The target was a TFIIS-type domain-containing protein from a Candidatus Woesearchaeota archaeon, possibly just one domain of it. Its binding site comprised an exposed strand edge and neighbouring loops rich in methionine and lysine.

Target sequence: MISMSKLPENMDNLLYFTRRSNGDGKIIAWVNKQECQKCHKAKLGKPVEKGKVKMRAKEYVCPACGFTEDMKTHDESQQLIIIYTCPHCKKEGEATTLYKRKNFQGVQAYVFSCTECGQKIPITKKMKEIKSKDEPDLED

Starting minibinder, 91 residues long: VNEDEEEYDMEFEDGEDGFEMEFNEGDGSVEMYFDSDSDSESRRIFREIYRILRRLSRSKRREFANEFMYSAESKEGLRRLRDFARRLARQ

The two are predicted to dock like this:
Amino acid sequence: MISMSKLPENMDNLLYFTRRSNGDGKIIAWVNKQECQKCHKAKLGKPVEKGKVKMRAKEYVCPACGFTEDMKTHDESQQLIIIYTCPHCKKEGEATTLYKRKNFQGVQAYVFSCTECGQKIPITKKMKEIKSKDEPDLED
Amino acid sequence: VNEDEEEYDMEFEDGEDGFEMEFNEGDGSVEMYFDSDSDSESRRIFREIYRILRRLSRSKRREFANEFMYSAESKEGLRRLRDFARRLARQ
Repeated sequence: MISMSKLPENMDNLLYFTRRSNGDGKIIAWVNKQECQKCHKAKLGKPVEKGKVKMRAKEYVCPACGFTEDMKTHDESQQLIIIYTCPHCKKEGEATTLYKRKNFQGVQAYVFSCTECGQKIPITKKMKEIKSKDEPDLED
Repeated sequence: VNEDEEEYDMEFEDGEDGFEMEFNEGDGSVEMYFDSDSDSESRRIFREIYRILRRLSRSKRREFANEFMYSAESKEGLRRLRDFARRLARQ
């Protein structure tokens, strides 16, 4: 059973949060906001104009000083913090991995390894089953 | 459309393998996902939560996200989330 005392207190300092299950496995993962490297007075986040968040922005912005950073560059330097119950061995654990999706068995996923059994566990953007390379492809 | 100039910040998918909703609260991103057998009650509840959330303010979506962070992953937990969303909508 995943310990709830390890979760962030609330969403205020998070860039990303996900919670999902897959059979006996469970995953909770998040990414913290980072302090602005220019002014150190606020954390980087998506731009907000007239009270509305610009959801499709390609940069983060410091709300205090206006410093911007490319969103992909920033994200791919961040750590994804993970609390999980392994779907393979059923043991609970904690992990970190880069907040960067990579190709894993034909899908884009964040990937980490179970600290107990060593098997890889993917976190996909959608609840899609990852295609097994063990399934025969159509050769036609 | 021309009448609705607000940027949509929510996505919903009702798939074979479960239900997923992606939404933004404040300037953060939340993926809400329920791995279920596509039972009709769960689908109705999840769709109702989506309908409520898309009408909530940013701060109320943040309150919902905080509740979601600690919710149970079960039909009972989904019902409690729906009830919580309904309460937020009445404020």

The binder's third strand paired with the target's backbone at Leu15 and Phe17, while its second helix lay against target Met11, Phe17 and Arg19. All structures and binding outcomes here were computed, not measured. Each trial edited the best binder so far, called the template.

## Trial 1: Ser71

Valine in place of Ser71 left the ranking about level, and the template stayed. This loop residue hydrogen-bonded to target Arg19 through its backbone, which either side chain allowed.

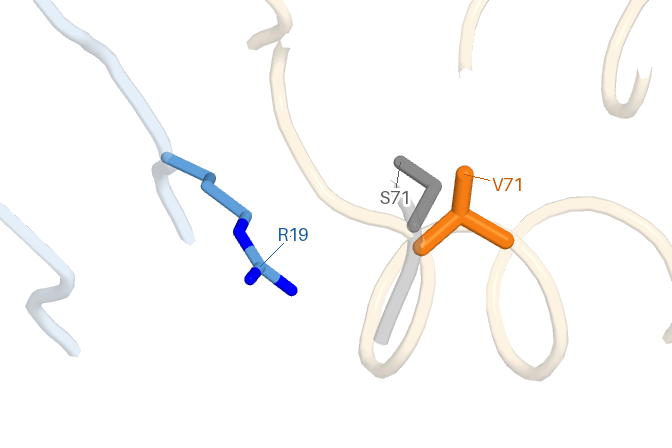
Valine in place of Ser71 beside Arg19, with the old side chain gray, the new one orange and target residues blue. Here and below, any dashes link polar atoms that lie close in one sampled model; the text counts only contacts that most of the models share.

## Trial 2: Glu6, Glu7 and Asn24

Glutamine in place of both Glu6 and Asn24, with valine in place of Glu7, scored about the same and was not kept. In the second strand, Gln24 lost asparagine's hydrogen bond to target Lys46 but reached Val53 as well as Met55, perhaps an even trade. The two loop positions made little contact.

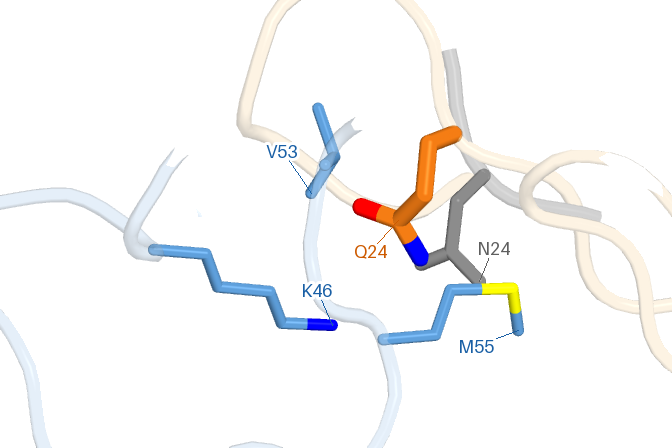
Glutamine in place of Asn24, near target Lys46, Val53 and Met55.

## Trial 3: Phe12, Asp14 and Arg58

Isoleucine in place of Phe12, glutamate in place of Asp14 and tyrosine in place of Arg58 were predicted to boost binding, and became the template. On the second helix, Tyr58 kept arginine's hydrogen bond to the backbone of target Gly51, added one to Val53's, and lay along Gly51, Lys52 and Val53. A ring with a hydroxyl plausibly suited this loop. Positions 12 and 14 made no lasting contact, though they may have contributed indirectly.

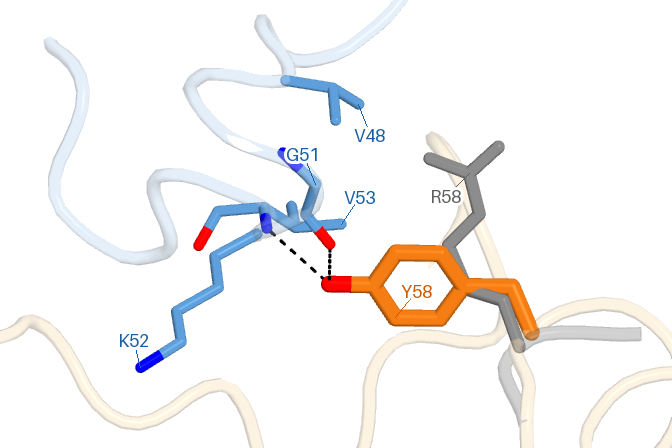
Tyrosine in place of Arg58, beside target Gly51, Lys52 and Val53.

## Trial 4: Glu14, Ser29 and Met69

Threonine in place of Glu14, arginine in place of Ser29 and leucine in place of Met69 ranked worse. Leu69 preserved methionine's packing against target Asn10, Met11 and Phe17, and Thr14 only grazed the target. Arg29 kept the strand pairing but lost serine's extra hydrogen bond to the backbone of target Leu15, one possible cost.

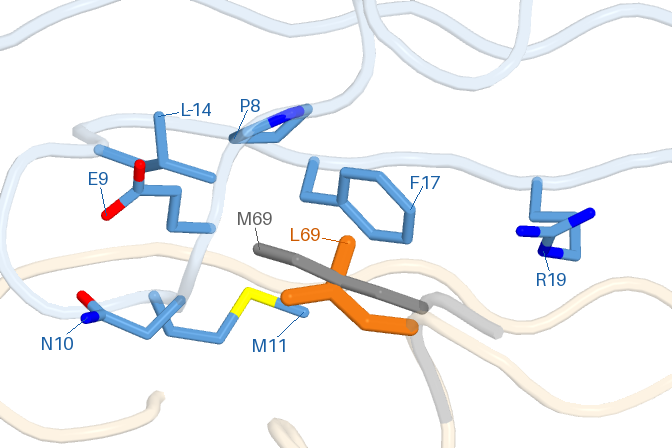
Leucine in place of Met69, among target Pro8, Asn10, Met11 and Phe17.

## Trial 5: Val30

Tyrosine in place of Val30 brought a large predicted loss. Valine had rested against target Met11 from the pairing strand, and the variant could not be placed reliably. The ring was probably too bulky for that space.

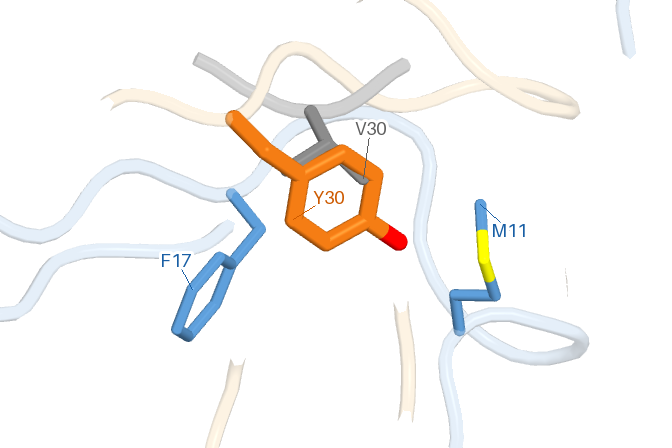
Tyrosine in place of Val30, with target Met11 and Phe17.

## Trial 6: Glu7

Phenylalanine in place of Glu7 scored below the template. Glutamate had only brushed target Met55 and Arg56, whereas the ring lay against Lys52, Val53 and Lys54. The added packing did not explain the loss.

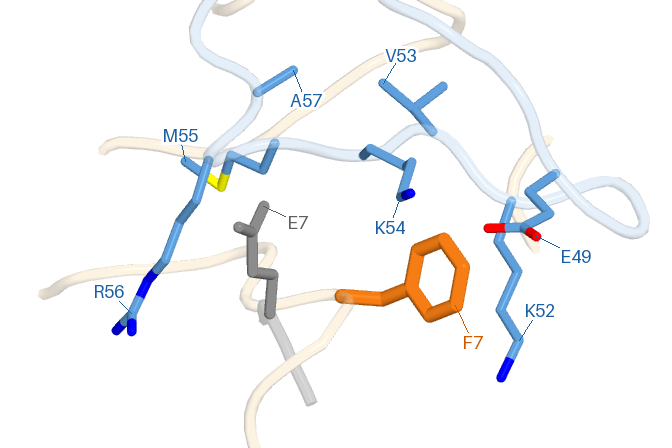
Phenylalanine in place of Glu7, near target Lys52, Val53 and Lys54.

## Trial 7: Glu13 and Arg62

Arginine in place of Glu13 and glycine in place of Arg62 were predicted to diminish binding. In the first strand, a salt bridge to target Lys126 gave way to a positive charge near Lys125, a likely repulsion. Arg62 had made little contact, but glycine may have loosened its helix.

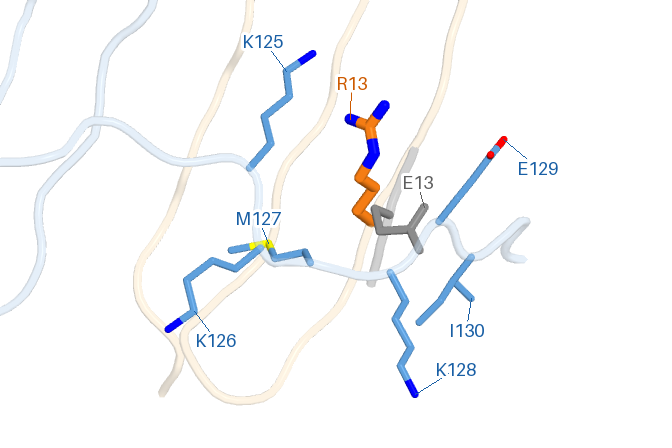
Arginine in place of Glu13, near target Lys125, Lys126 and Glu129.

## Trial 8: Ser29 and Phe68

Histidine in place of both Ser29 and Phe68 was inferior by the score. His29 touched target Tyr16 but lost serine's extra bond to Leu15. On the second helix, the smaller, more polar His68 gave up packing against target Phe17 and Arg19. Either change could have mattered.

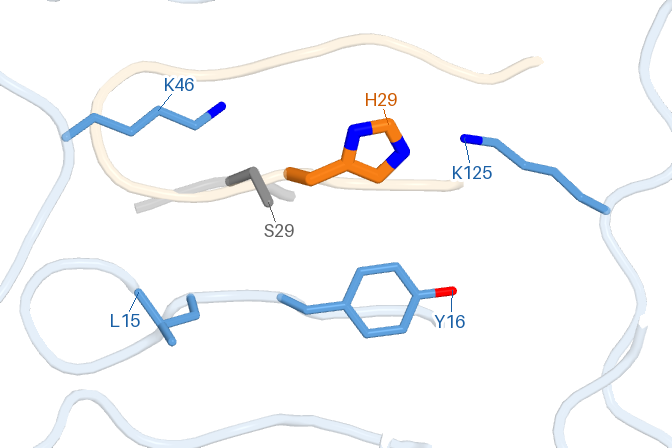
Histidine in place of Ser29, beside target Leu15 and Tyr16.

## Trial 9: Glu31, Asp35 and Phe68

Glutamine in place of Glu31, lysine in place of Asp35 and glycine in place of Phe68 ranked worse. The binder shifted, neutral Gln31 lost the third strand's salt bridges to target Arg20 and Arg101, and Gly68 offered no ring for packing. Both seemed likelier causes than position 35, which had scarcely met the target.

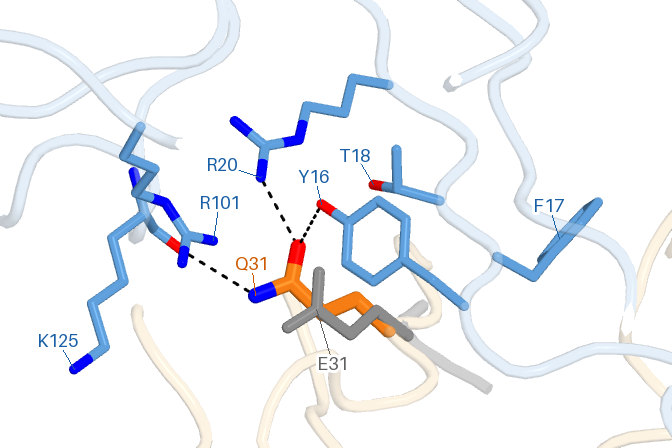
Glutamine in place of Glu31, near target Thr18, Arg20 and Arg101.

## Trial 10: Glu20

Tyrosine in place of Glu20 gave a predicted gain and was carried forward. From the second strand, glutamate had touched target Lys125 and hydrogen-bonded to the backbone of Lys126. Tyrosine instead lay against Lys126 and Met127, whose long side chains probably suited its flat ring. Binder Glu11 also gained a salt bridge to target Lys126.

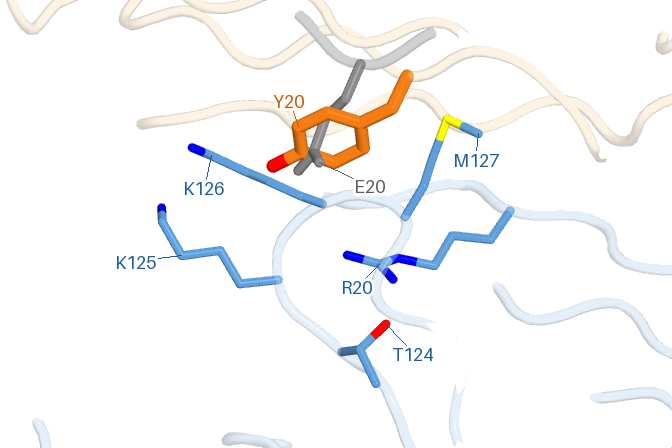
Tyrosine in place of Glu20, beside target Lys125, Lys126 and Met127.

## Trial 11: Ser40 and Phe68

Arginine in place of Ser40 and tyrosine in place of Phe68 scored above the template, and both were kept. Tyr68 retained phenylalanine's contacts with target Phe17 and Arg19, while position 40, in the first helix, made no lasting contact. The contacts left this gain unexplained.

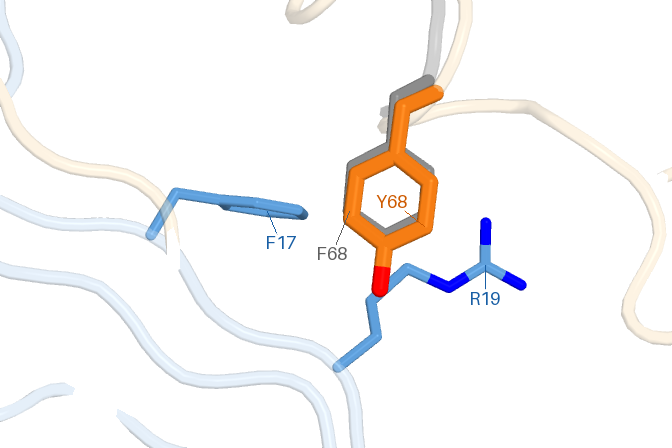
Tyrosine in place of Phe68, with target Phe17 and Arg19.

## Trial 12: Ala65

Serine in place of Ala65 produced a predicted loss. This helix position still touched target Met11, but binder Val30 no longer did. A polar hydroxyl may have disturbed the hydrophobic cluster around the methionine.

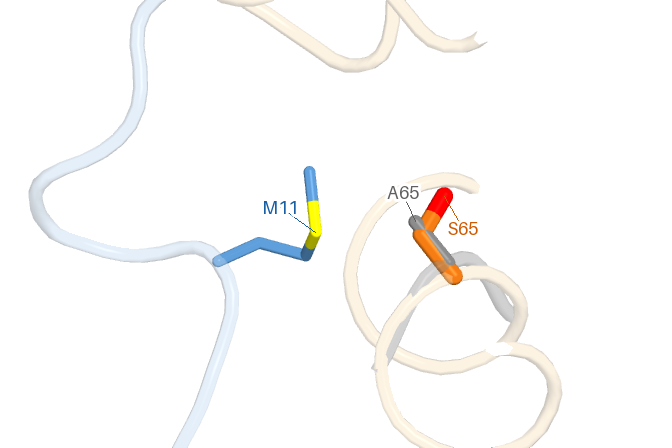
Serine in place of Ala65, beside target Met11.

## Trial 13: Phe19, Tyr20 and Glu73

With tyrosine in place of Phe19, glutamate in place of Tyr20 and tryptophan in place of Glu73, the design ranked worse. Trp73 packed broadly but forfeited its loop's salt bridges to target Arg19 and Lys26. Glu20 traded packing against target Lys126 and Met127 for a salt bridge to Arg20, and position 19 lost a faint contact. The new interactions apparently failed to compensate.

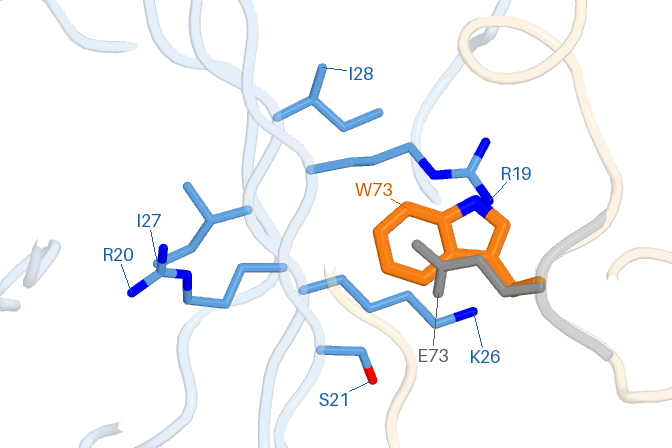
Tryptophan in place of Glu73, among target Arg19, Ser21, Lys26 and Ile28.

## Trial 14: Glu11 and Glu31

Aspartate in place of Glu11 and tyrosine in place of Glu31 scored far below the template. Tyr31 kept only packing against target Tyr16, losing backbone bonds to Phe17 and Thr18 and salt bridges to Arg20 and Arg101. Asp11 left target Lys126 for Met55, suggesting a rearranged interface.

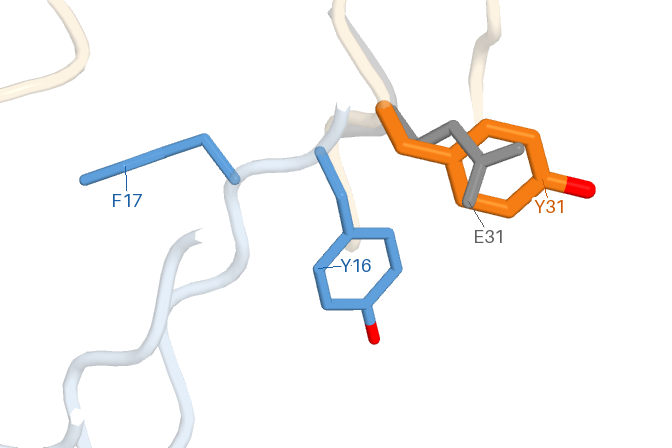
Tyrosine in place of Glu31 near target Tyr16 and Phe17, with the old binder laid onto the new pose.

## Trial 15: Tyr20 and Tyr68

Glutamate in place of Tyr20 and tryptophan in place of Tyr68 were predicted to diminish binding sharply. Target Lys126 lost both its packing with position 20 and its salt bridge with binder Glu11. Trp68 still covered target Phe17 and Arg19 but lost its backbone hydrogen bond to Arg19, perhaps because the larger ring nudged the helix.

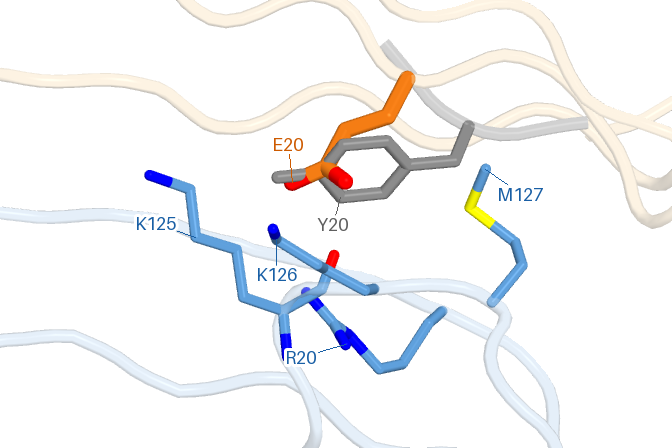
Glutamate in place of Tyr20, near target Lys126 and Met127.

## Trial 16: Glu73

Glutamine in place of Glu73 was inferior by the score. It still touched target Arg19 but lost the salt bridges to Arg19 and Lys26 and a hydrogen bond to Ser21. Because the two side chains are nearly the same size, this pointed to the charge.

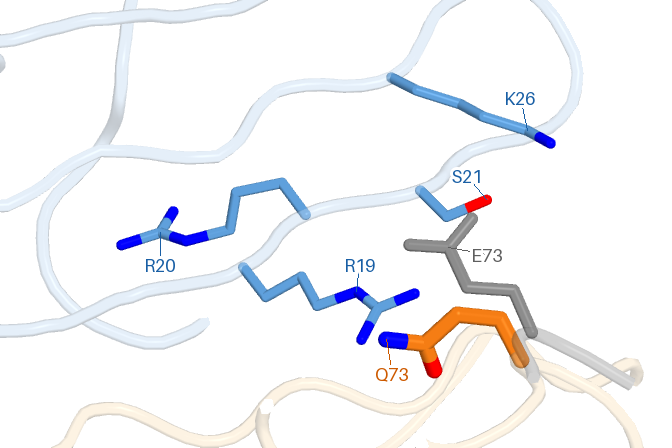
Glutamine in place of Glu73, near target Arg19, Ser21 and Lys26.

## Trial 17: Tyr8, Glu31 and Tyr33

A predicted loss followed proline in place of Tyr8, glycine in place of Glu31 and aspartate in place of Tyr33. Pro8 lost contact with target Met55, and Asp33 with target Met127. Gly31 maintained backbone pairing without the salt bridges, suggesting that pairing alone could not replace these side chains.

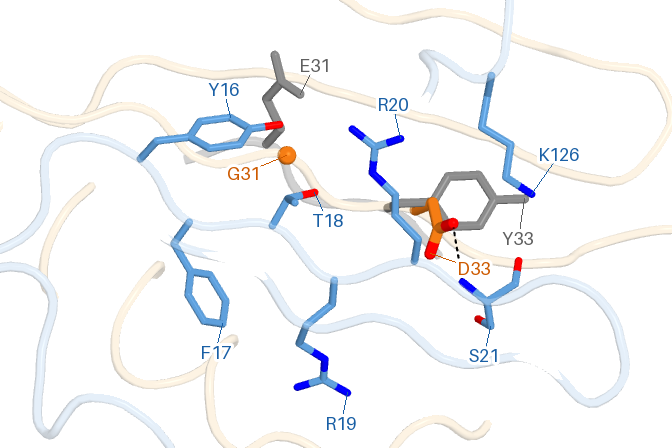
Glycine in place of Glu31 and aspartate in place of Tyr33, along target Tyr16 to Ser21.

## Trial 18: Gly26, Val30 and Tyr68

Tryptophan in place of Gly26, with aspartate in place of both Val30 and Tyr68, ranked far worse. No dependable arrangement emerged. Charges probably suited the nonpolar surface of target Met11 and Phe17 poorly, and tryptophan may have strained the binder's loop.

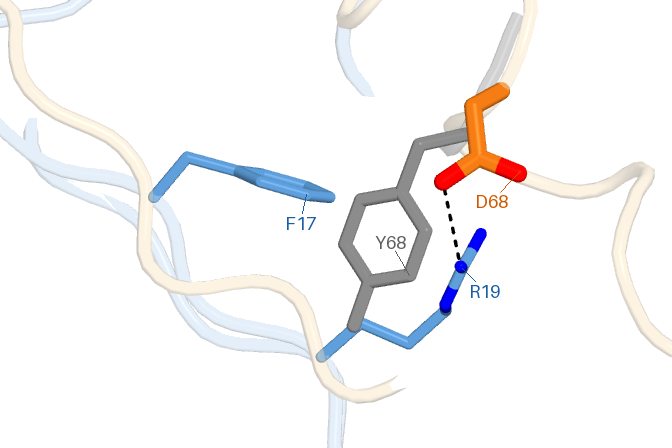
Aspartate in place of Tyr68, with target Phe17 and Arg19.

## Trial 19: Glu7

Tyrosine in place of Glu7 scored below the template. Glutamate had no stable partner here, and tyrosine only skimmed target Lys52, so the contacts offered no clear reason.

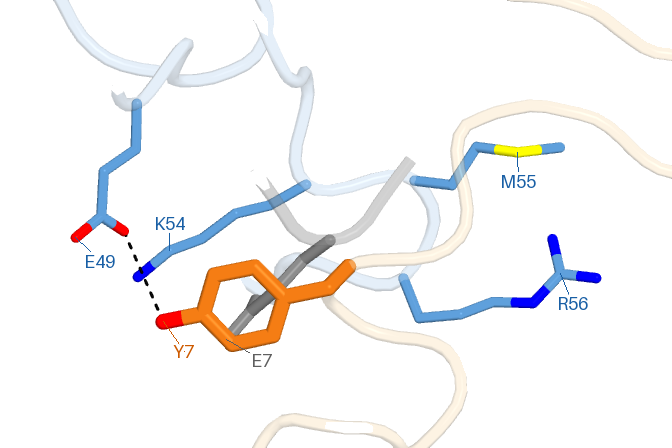
Tyrosine in place of Glu7, near target Lys54, Met55 and Arg56.

## The resulting design

The best design came from trial 11 and ranked far better than the start. It carried Ile12, Glu14, Tyr20, Arg40, Tyr58 and Tyr68.

Final sequence: VNEDEEEYDMEIEEGEDGFYMEFNEGDGSVEMYFDSDSDRESRRIFREIYRILRRLSYSKRREFANEYMYSAESKEGLRRLRDFARRLARQ

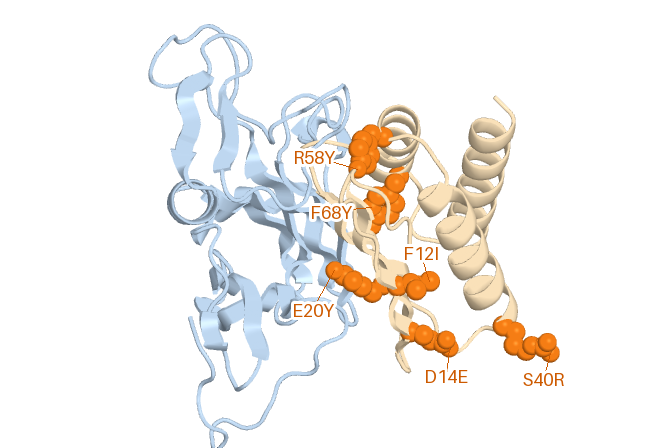
The final complex, with the target pale blue, the binder pale orange and side chains that differ from the start as orange spheres.

The predictions favored a binder strand paired with target Leu15 and Phe17, carrying serine at 29 and, at 31, a glutamate reaching target Arg20 and Arg101. Small, nonpolar Val30 and Ala65 on the binder suited target Met11. Binder glutamates at 11 and 13 lay near target Lys126, and another at 73 paired with target Arg19 and Lys26. Tyrosine was favored at 20, against target Lys126 and Met127. It also featured at 58, against target Val53 and Met55, and at 68, against target Phe17 and Arg19, though neither edit was tested alone.

The predictions disfavored bulk at binder position 30, polarity at 65, aromatic rings at 7 and removal of the charge at 73. Combined edits also argued, less directly, against replacing Ser29, Glu13 or Glu31, and against straying from phenylalanine or tyrosine at 68.